Stepwise editing of a nanobody against an Hpt domain-containing protein

The target was an Hpt domain-containing protein from Caulobacteraceae.

Target sequence: MSTDPLAALKRRFLDRCREDHDRLTAGLAGEELDRLVHRLAGIAGSFGFVELGETAARIDMARSEGVMPSRGDLEALSRALEALRDPDRSGAR

Starting nanobody, numbered sequentially along the chain: QVQLQESGGGLVQAGGSLRLSCAASGSIDPIVNATWYRQAPGKQREWVATMLVFGITKYASSVEGRFTLSRDNAKNTVYLQMNSLKPEDTAVYYCNLMTIDDEYWGQGTQVTVSS

Predicted structure:
Amino acid sequence: MSTDPLAALKRRFLDRCREDHDRLTAGLAGEELDRLVHRLAGIAGSFGFVELGETAARIDMARSEGVMPSRGDLEALSRALEALRDPDRSGAR
Amino acid sequence: QVQLQESGGGLVQAGGSLRLSCAASGSIDPIVNATWYRQAPGKQREWVATMLVFGITKYASSVEGRFTLSRDNAKNTVYLQMNSLKPEDTAVYYCNLMTIDDEYWGQGTQVTVSS
Repeated sequence: MSTDPLAALKRRFLDRCREDHDRLTAGLAGEELDRLVHRLAGIAGSFGFVELGETAARIDMARSEGVMPSRGDLEALSRALEALRDPDRSGAR
Repeated sequence: QVQLQESGGGLVQAGGSLRLSCAASGSIDPIVNATWYRQAPGKQREWVATMLVFGITKYASSVEGRFTLSRDNAKNTVYLQMNSLKPEDTAVYYCNLMTIDDEYWGQGTQVTVSS
């Protein structure tokens, strides 16, 4: 198996996403949620997860404007993070 | 703590070129997102360009075709080559770098384009 540095970095990202999904499921809110979505908005696209990044960006923008994020966007975020736990959908091989 | 050093700004005539650099000091995790923003006096900060970890670059329509991102991985440095500069490009340019866990901002470098 190749020890591609980009593959290792993608695995680190997916490990963080797994943690993020656990925290979100456990009721993460407030500033900690803001930091989670801000980070995803900034970096998910770098790993090819464009929809995840765009969903996080909509939530990040709403929060920065003092607006409640839509329930649909929050549900989409949770579903996207859950899907990344599946190696076939994340590409983590 | 990691600090970003922007450089390469200055005064240039319209039609001229400048190359901005954004270098991270200290030990930094791999950069996964590098972005340049700019803010002109009395205006909101505006997105200019982003480089993703796989080398994909994106540009604001106002600069596309004139500005080019690049990076030197050995130096942990990101560059913004700015060609065909216009007076409306006058602004303070800010570098933003993201790793998986952290985000860093520079203090900005002034670019002034005279007509």

All structures and changes in binding described here were predicted, not measured.

The first step, N33F in CDR1, was predicted to harm binding. N33 had rested against the target's G42 and hydrogen-bonded to its backbone. The variant could not be placed reliably, perhaps because a rigid ring cannot supply that bond.

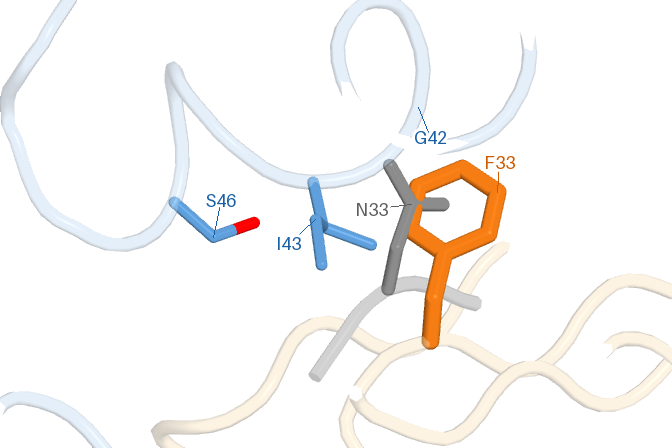
N33F near target G42, I43 and S46, with the old side chain gray, the new one orange and target residues blue. In every panel, a dashed line is a polar contact in that particular model; the text goes by what most predictions agree on, which may be fewer bonds.

The next step paired N33S with I100Q in CDR3, and the predicted effect was unfavorable. Serine shortened the side chain facing the target's G42, while glutamine brought a polar group to where I100 had met L9, R12, F13 and I43. No dependable binding mode emerged, and neither edit could be singled out.

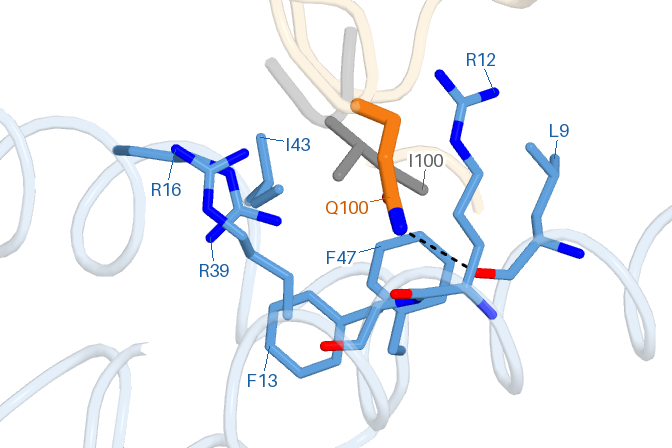
I100Q with target L9, R12, F13, R16, R39, I43 and F47.

The mutant combining V53M in CDR2 with D101W in CDR3 looked like a setback in the prediction. Methionine kept valine's contact with the target's S46 but traded L6 for L9 and F47. Tryptophan merely lay against the target's R16, where D101 had formed salt bridges to R12 and R16. A new backbone hydrogen bond from the binder's I100 to R16 evidently did not compensate.

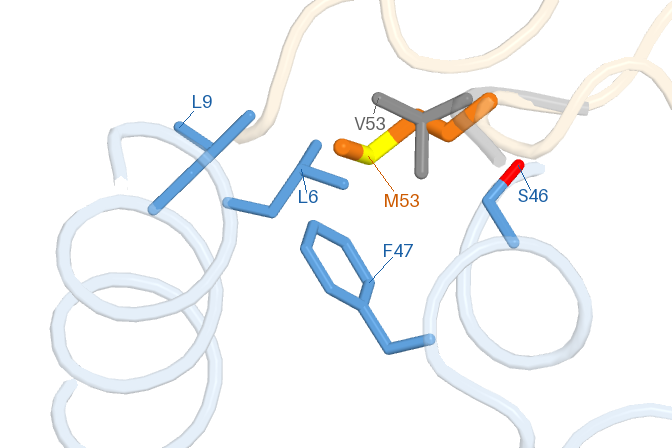
V53M with target L6, L9, S46 and F47.

D29N in CDR1 was predicted to be inconsequential for binding, and the baseline stood. The salt bridge to the target's R12 dwindled to a glancing contact, suggesting that this charge pair contributed little.

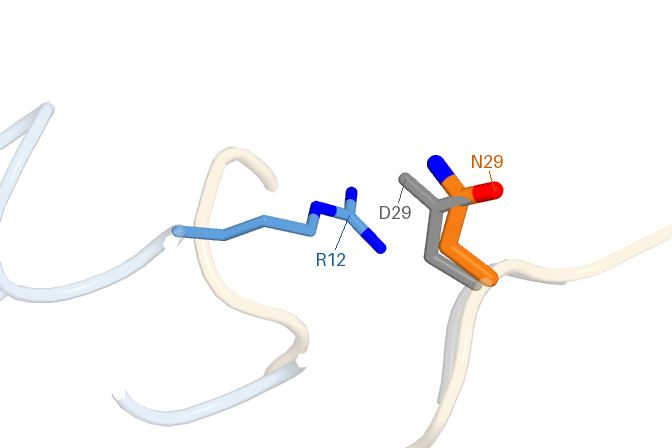
D29N beside target R12.

The computed effect of D101E was neutral, and it was not adopted. The longer acid kept the salt bridge to the target's R16 and lost the one to R12, which therefore seemed dispensable.

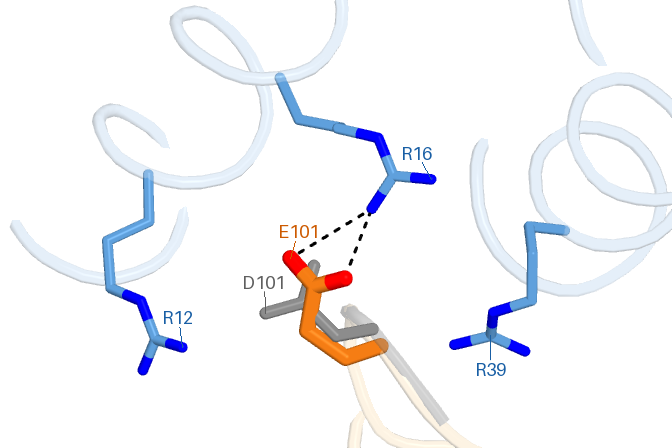
D101E with target R12, R16 and R39.

With F54Y in CDR2 and I100A, the model looked worse than the baseline. F54 had lain against the target's L6, S46 and F47, and tyrosine added a hydroxyl there. Alanine removed most of the side chain that had reached L9, R12, F13 and I43. Either could have left the docking as uncertain as it was.

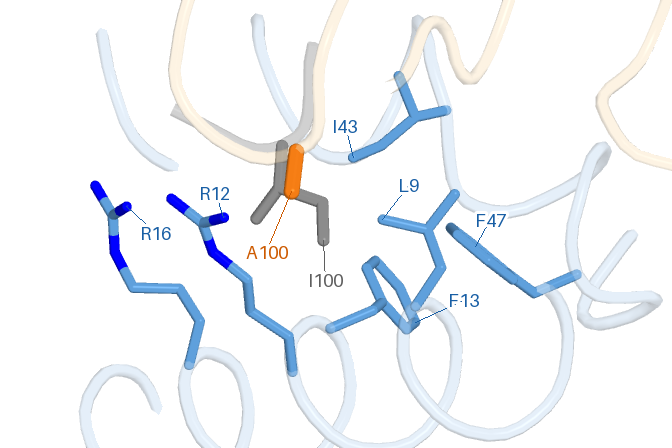
I100A with target L9, R12, F13, R16, I43 and F47.

V32A in CDR1, together with V53E, was predicted to be very harmful. V32 had nestled against the target's L9, I43 and F47, with a backbone hydrogen bond to S46, and V53 had touched L6 and S46. No credible complex was found. Shrinking one valine and charging the other plausibly spoiled the fit to this largely nonpolar surface.

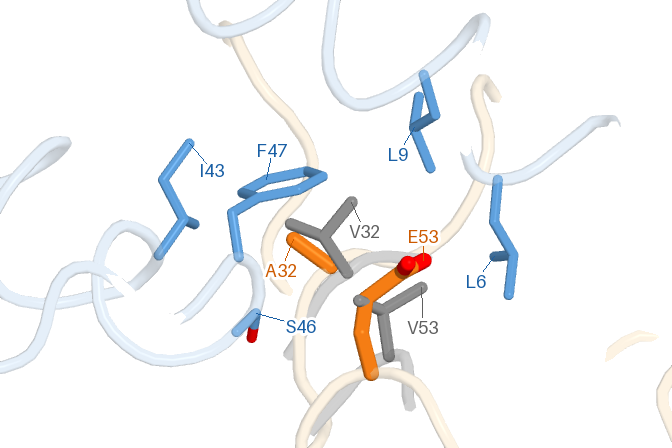
V32A and V53E laid onto the earlier design's pose, with target L6, L9, I43, S46 and F47.

The joint effect of L52Y in CDR2 and D101N was computed to be neutral, leaving the baseline in place. Tyrosine touched the target's S46 as leucine had, although the binder's V32 and V53 lost interactions with that serine. Asparagine replaced both salt bridges with a hydrogen bond to R16, hinting that a polar partner could suffice there.

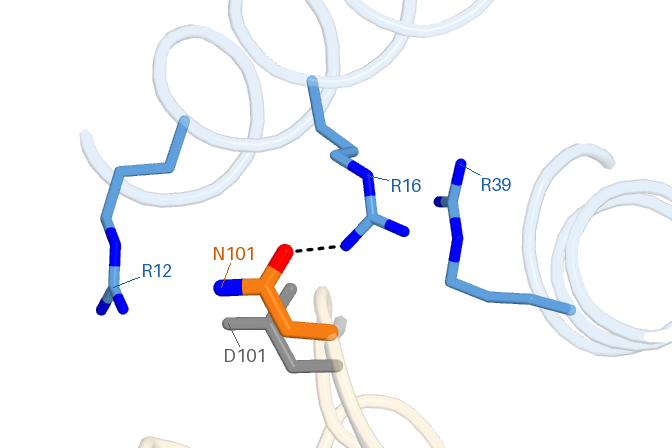
D101N with target R12, R16 and R39.

The CDR1 mutant carrying P30E and N33R looked like a predicted improvement and became the baseline. Glutamate lay against the target's L9 as proline had, and arginine retained both the contact with G42 and the hydrogen bond to its backbone. These unchanged contacts did not explain the gain, nor could it be assigned to one edit.

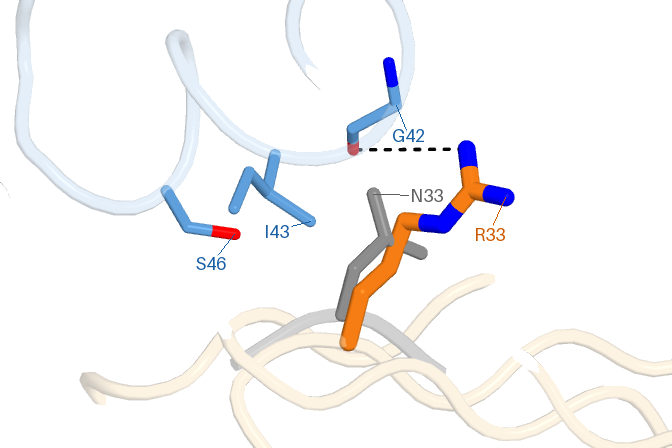
N33R with target G42, I43 and S46.

I100Q, now made alone, was predicted to harm binding. In the new baseline, I100 touched the target's L9, R12, F13 and R16 and made a backbone hydrogen bond to R39. Glutamine exchanged R16 and R39 for F47 and a hydrogen bond to the L9 backbone, while the binder's D101 regained its bridge to R12. Placing an amide among nonpolar groups may have cost more than these additions returned.

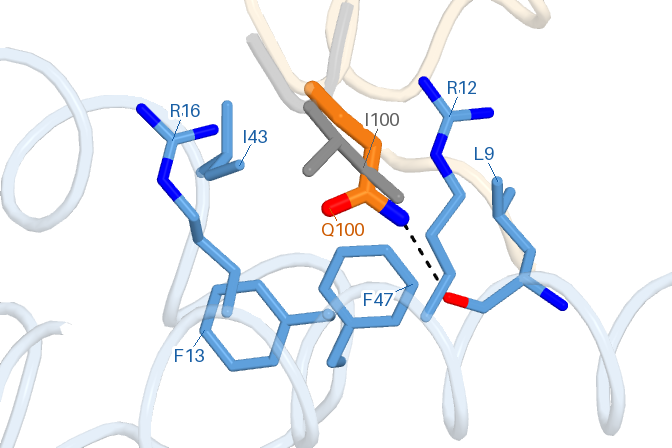
I100Q with target L9, R12, F13, R16, I43 and F47.

The predicted effect of I100Y was strongly unfavorable. Tyrosine kept isoleucine's packing partners, reached the target's F47 and bonded to the L9 backbone. However, the bond to R39 disappeared and the binder's V32 lost touch with L9. The site appeared to suit a compact aliphatic group better than a large, polar-tipped ring.

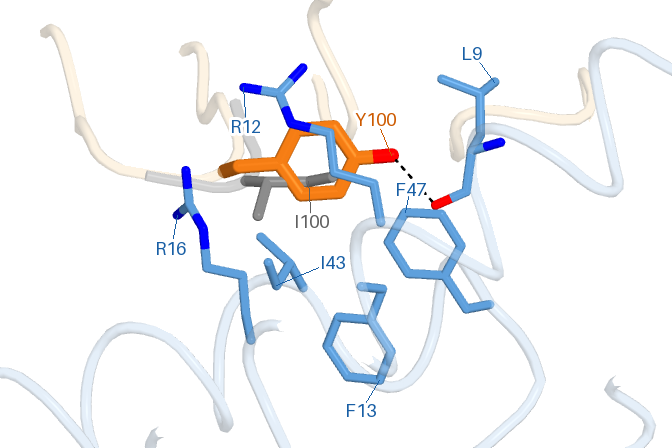
I100Y with target L9, R12, F13, R16, I43 and F47.

The mutant with D29F and, in CDR3, T99E looked like a loss in the prediction. Phenylalanine gave up the bridge to the target's R12 without finding a stable partner, and glutamate only grazed I43, as threonine had. The binder's M98 and I100 picked up H38 and F47, respectively, but V32 and L52 lost interactions with S46. Given the tolerance of D29N, lost charge alone seemed an unlikely cause.

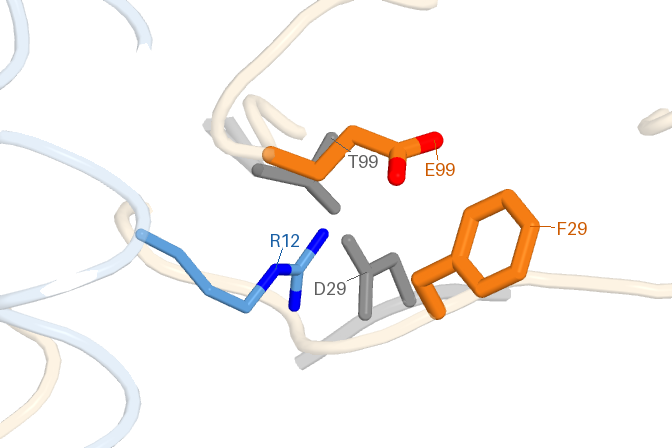
T99E and D29F, shown with target R12.

Combining D29F with D101W was predicted to be severely harmful, and the binder had no well-defined placement. The aspartates had paired with the target's R12 and R16, respectively. Each had previously yielded to asparagine without evident cost, so losing both bridges at once, or introducing bulky rings, may have been responsible.

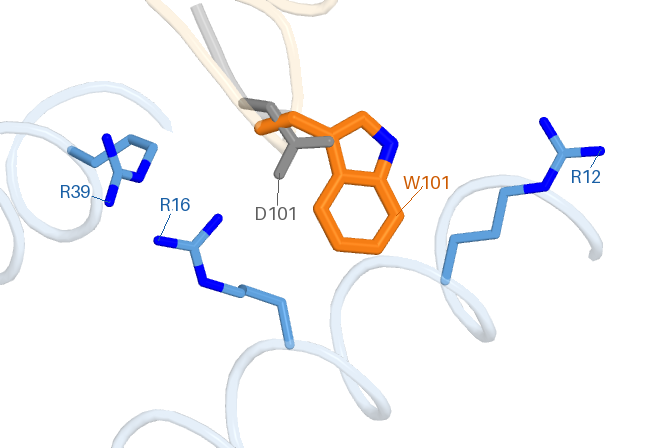
D101W with target R12, R16 and R39.

For L52I with I100E, the computed effect was strongly unfavorable, and the docking was unreliable. The first edit altered the branching of a side chain touching the target's S46. The second put a charge beside L9 and F13, a likely liability despite the nearby arginines, although it was not tested alone.

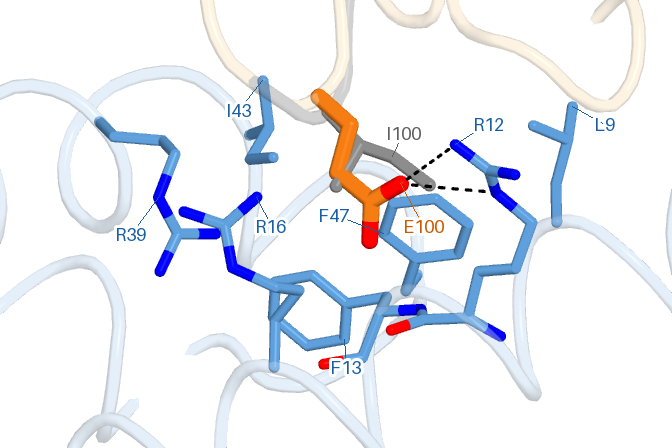
I100E with target L9, R12, F13, R16, R39, I43 and F47.

The mutant pairing F54G with M98W in CDR3 looked like an advance in the prediction, and both edits were carried forward. Glycine surrendered the ring's contacts with the target's S46 and F47 and only brushed L6. Tryptophan extended methionine's coverage of G42 and I43 to H38 and R39, while the binder's I100 shifted from L9 and R16 to F47. A broad ring could plausibly lie close against the helix at G42, which has no side chain, but the credit belonged to the pair.

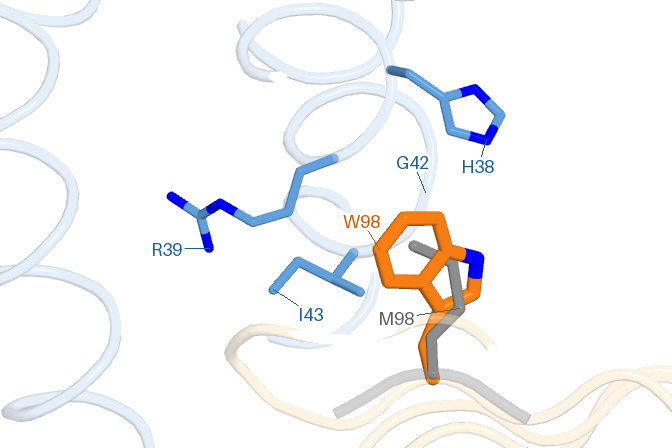
M98W with target H38, R39, G42 and I43.

L52N was predicted to benefit binding and entered the baseline. Asparagine touched the target's S46 as leucine had, but the binder's neighboring V53 changed from packing against S46 to forming a backbone hydrogen bond with it. The small polar residue may have let CDR2 settle into a better geometry.

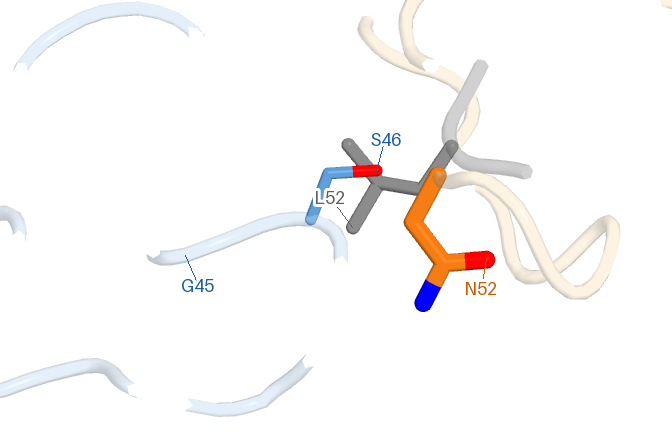
L52N with target G45 and S46.

The predicted effect of V32Q with G54P was strongly unfavorable, and the nanobody adopted a different pose. Glutamine lost valine's contacts with the target's L9, I43, S46 and F47 and only skimmed H38 and G42. Proline met A57, whereas glycine had been near L6. Loss of a nonpolar anchor, a stiffened CDR2, or both could have driven the move.

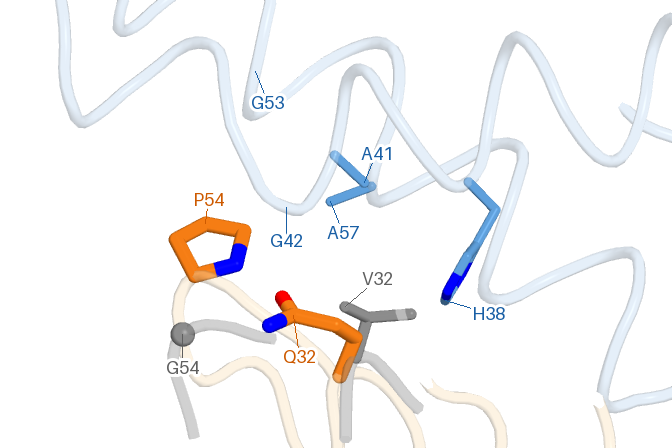
V32Q and G54P, with the old binder laid onto the new pose and target H38, A41, G42, G53 and A57 drawn.

The best design thus carried P30E, N33R, L52N, F54G and M98W. It was predicted to bind far better than the starting nanobody, through a confidently modelled interface.

Final sequence: QVQLQESGGGLVQAGGSLRLSCAASGSIDEIVRATWYRQAPGKQREWVATMNVGGITKYASSVEGRFTLSRDNAKNTVYLQMNSLKPEDTAVYYCNLWTIDDEYWGQGTQVTVSS

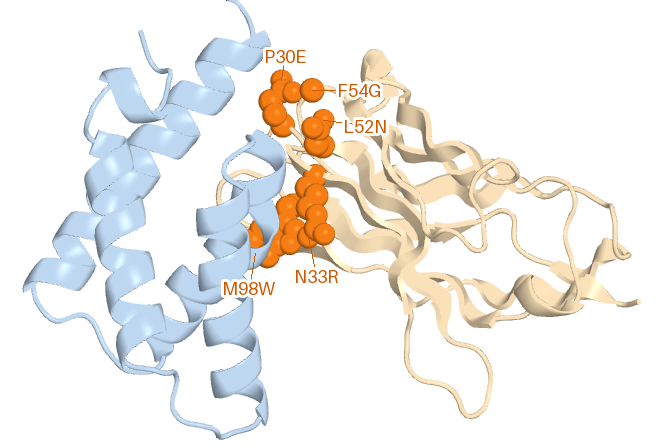
The final complex, with the target pale blue, the binder pale orange and side chains that differ from the start as orange spheres.

Overall, the predictions favored compact nonpolar side chains against the helical surface formed by the target's L6, L9, F13, I43 and F47, supplied by the binder's V32, V53 and I100. The evidence was clearest for I100, where glutamine and tyrosine each did worse alone; the valines were changed only in pairs of edits. The favored design also laid a broad aromatic, W98, over the target's H38, R39, G42 and I43, and needed no ring at binder position 54.

Around this core, the predictions favored polar partners: a hydrogen-bond donor with sufficient reach, R33, for the target's G42 backbone, and a small polar N52 beside S46, which bonded to the backbones of the binder's V32 and V53. The binder's D29 and D101 paired with the target's R12 and R16, though conservative polar replacements were tolerated, and E103, never varied, bonded to H38. The changes to avoid were phenylalanine at binder position 33, bulky aromatics at 29 and 101, and polar, charged, smaller or much larger residues at 32 and 100, with the caution that many of these were seen only alongside another edit.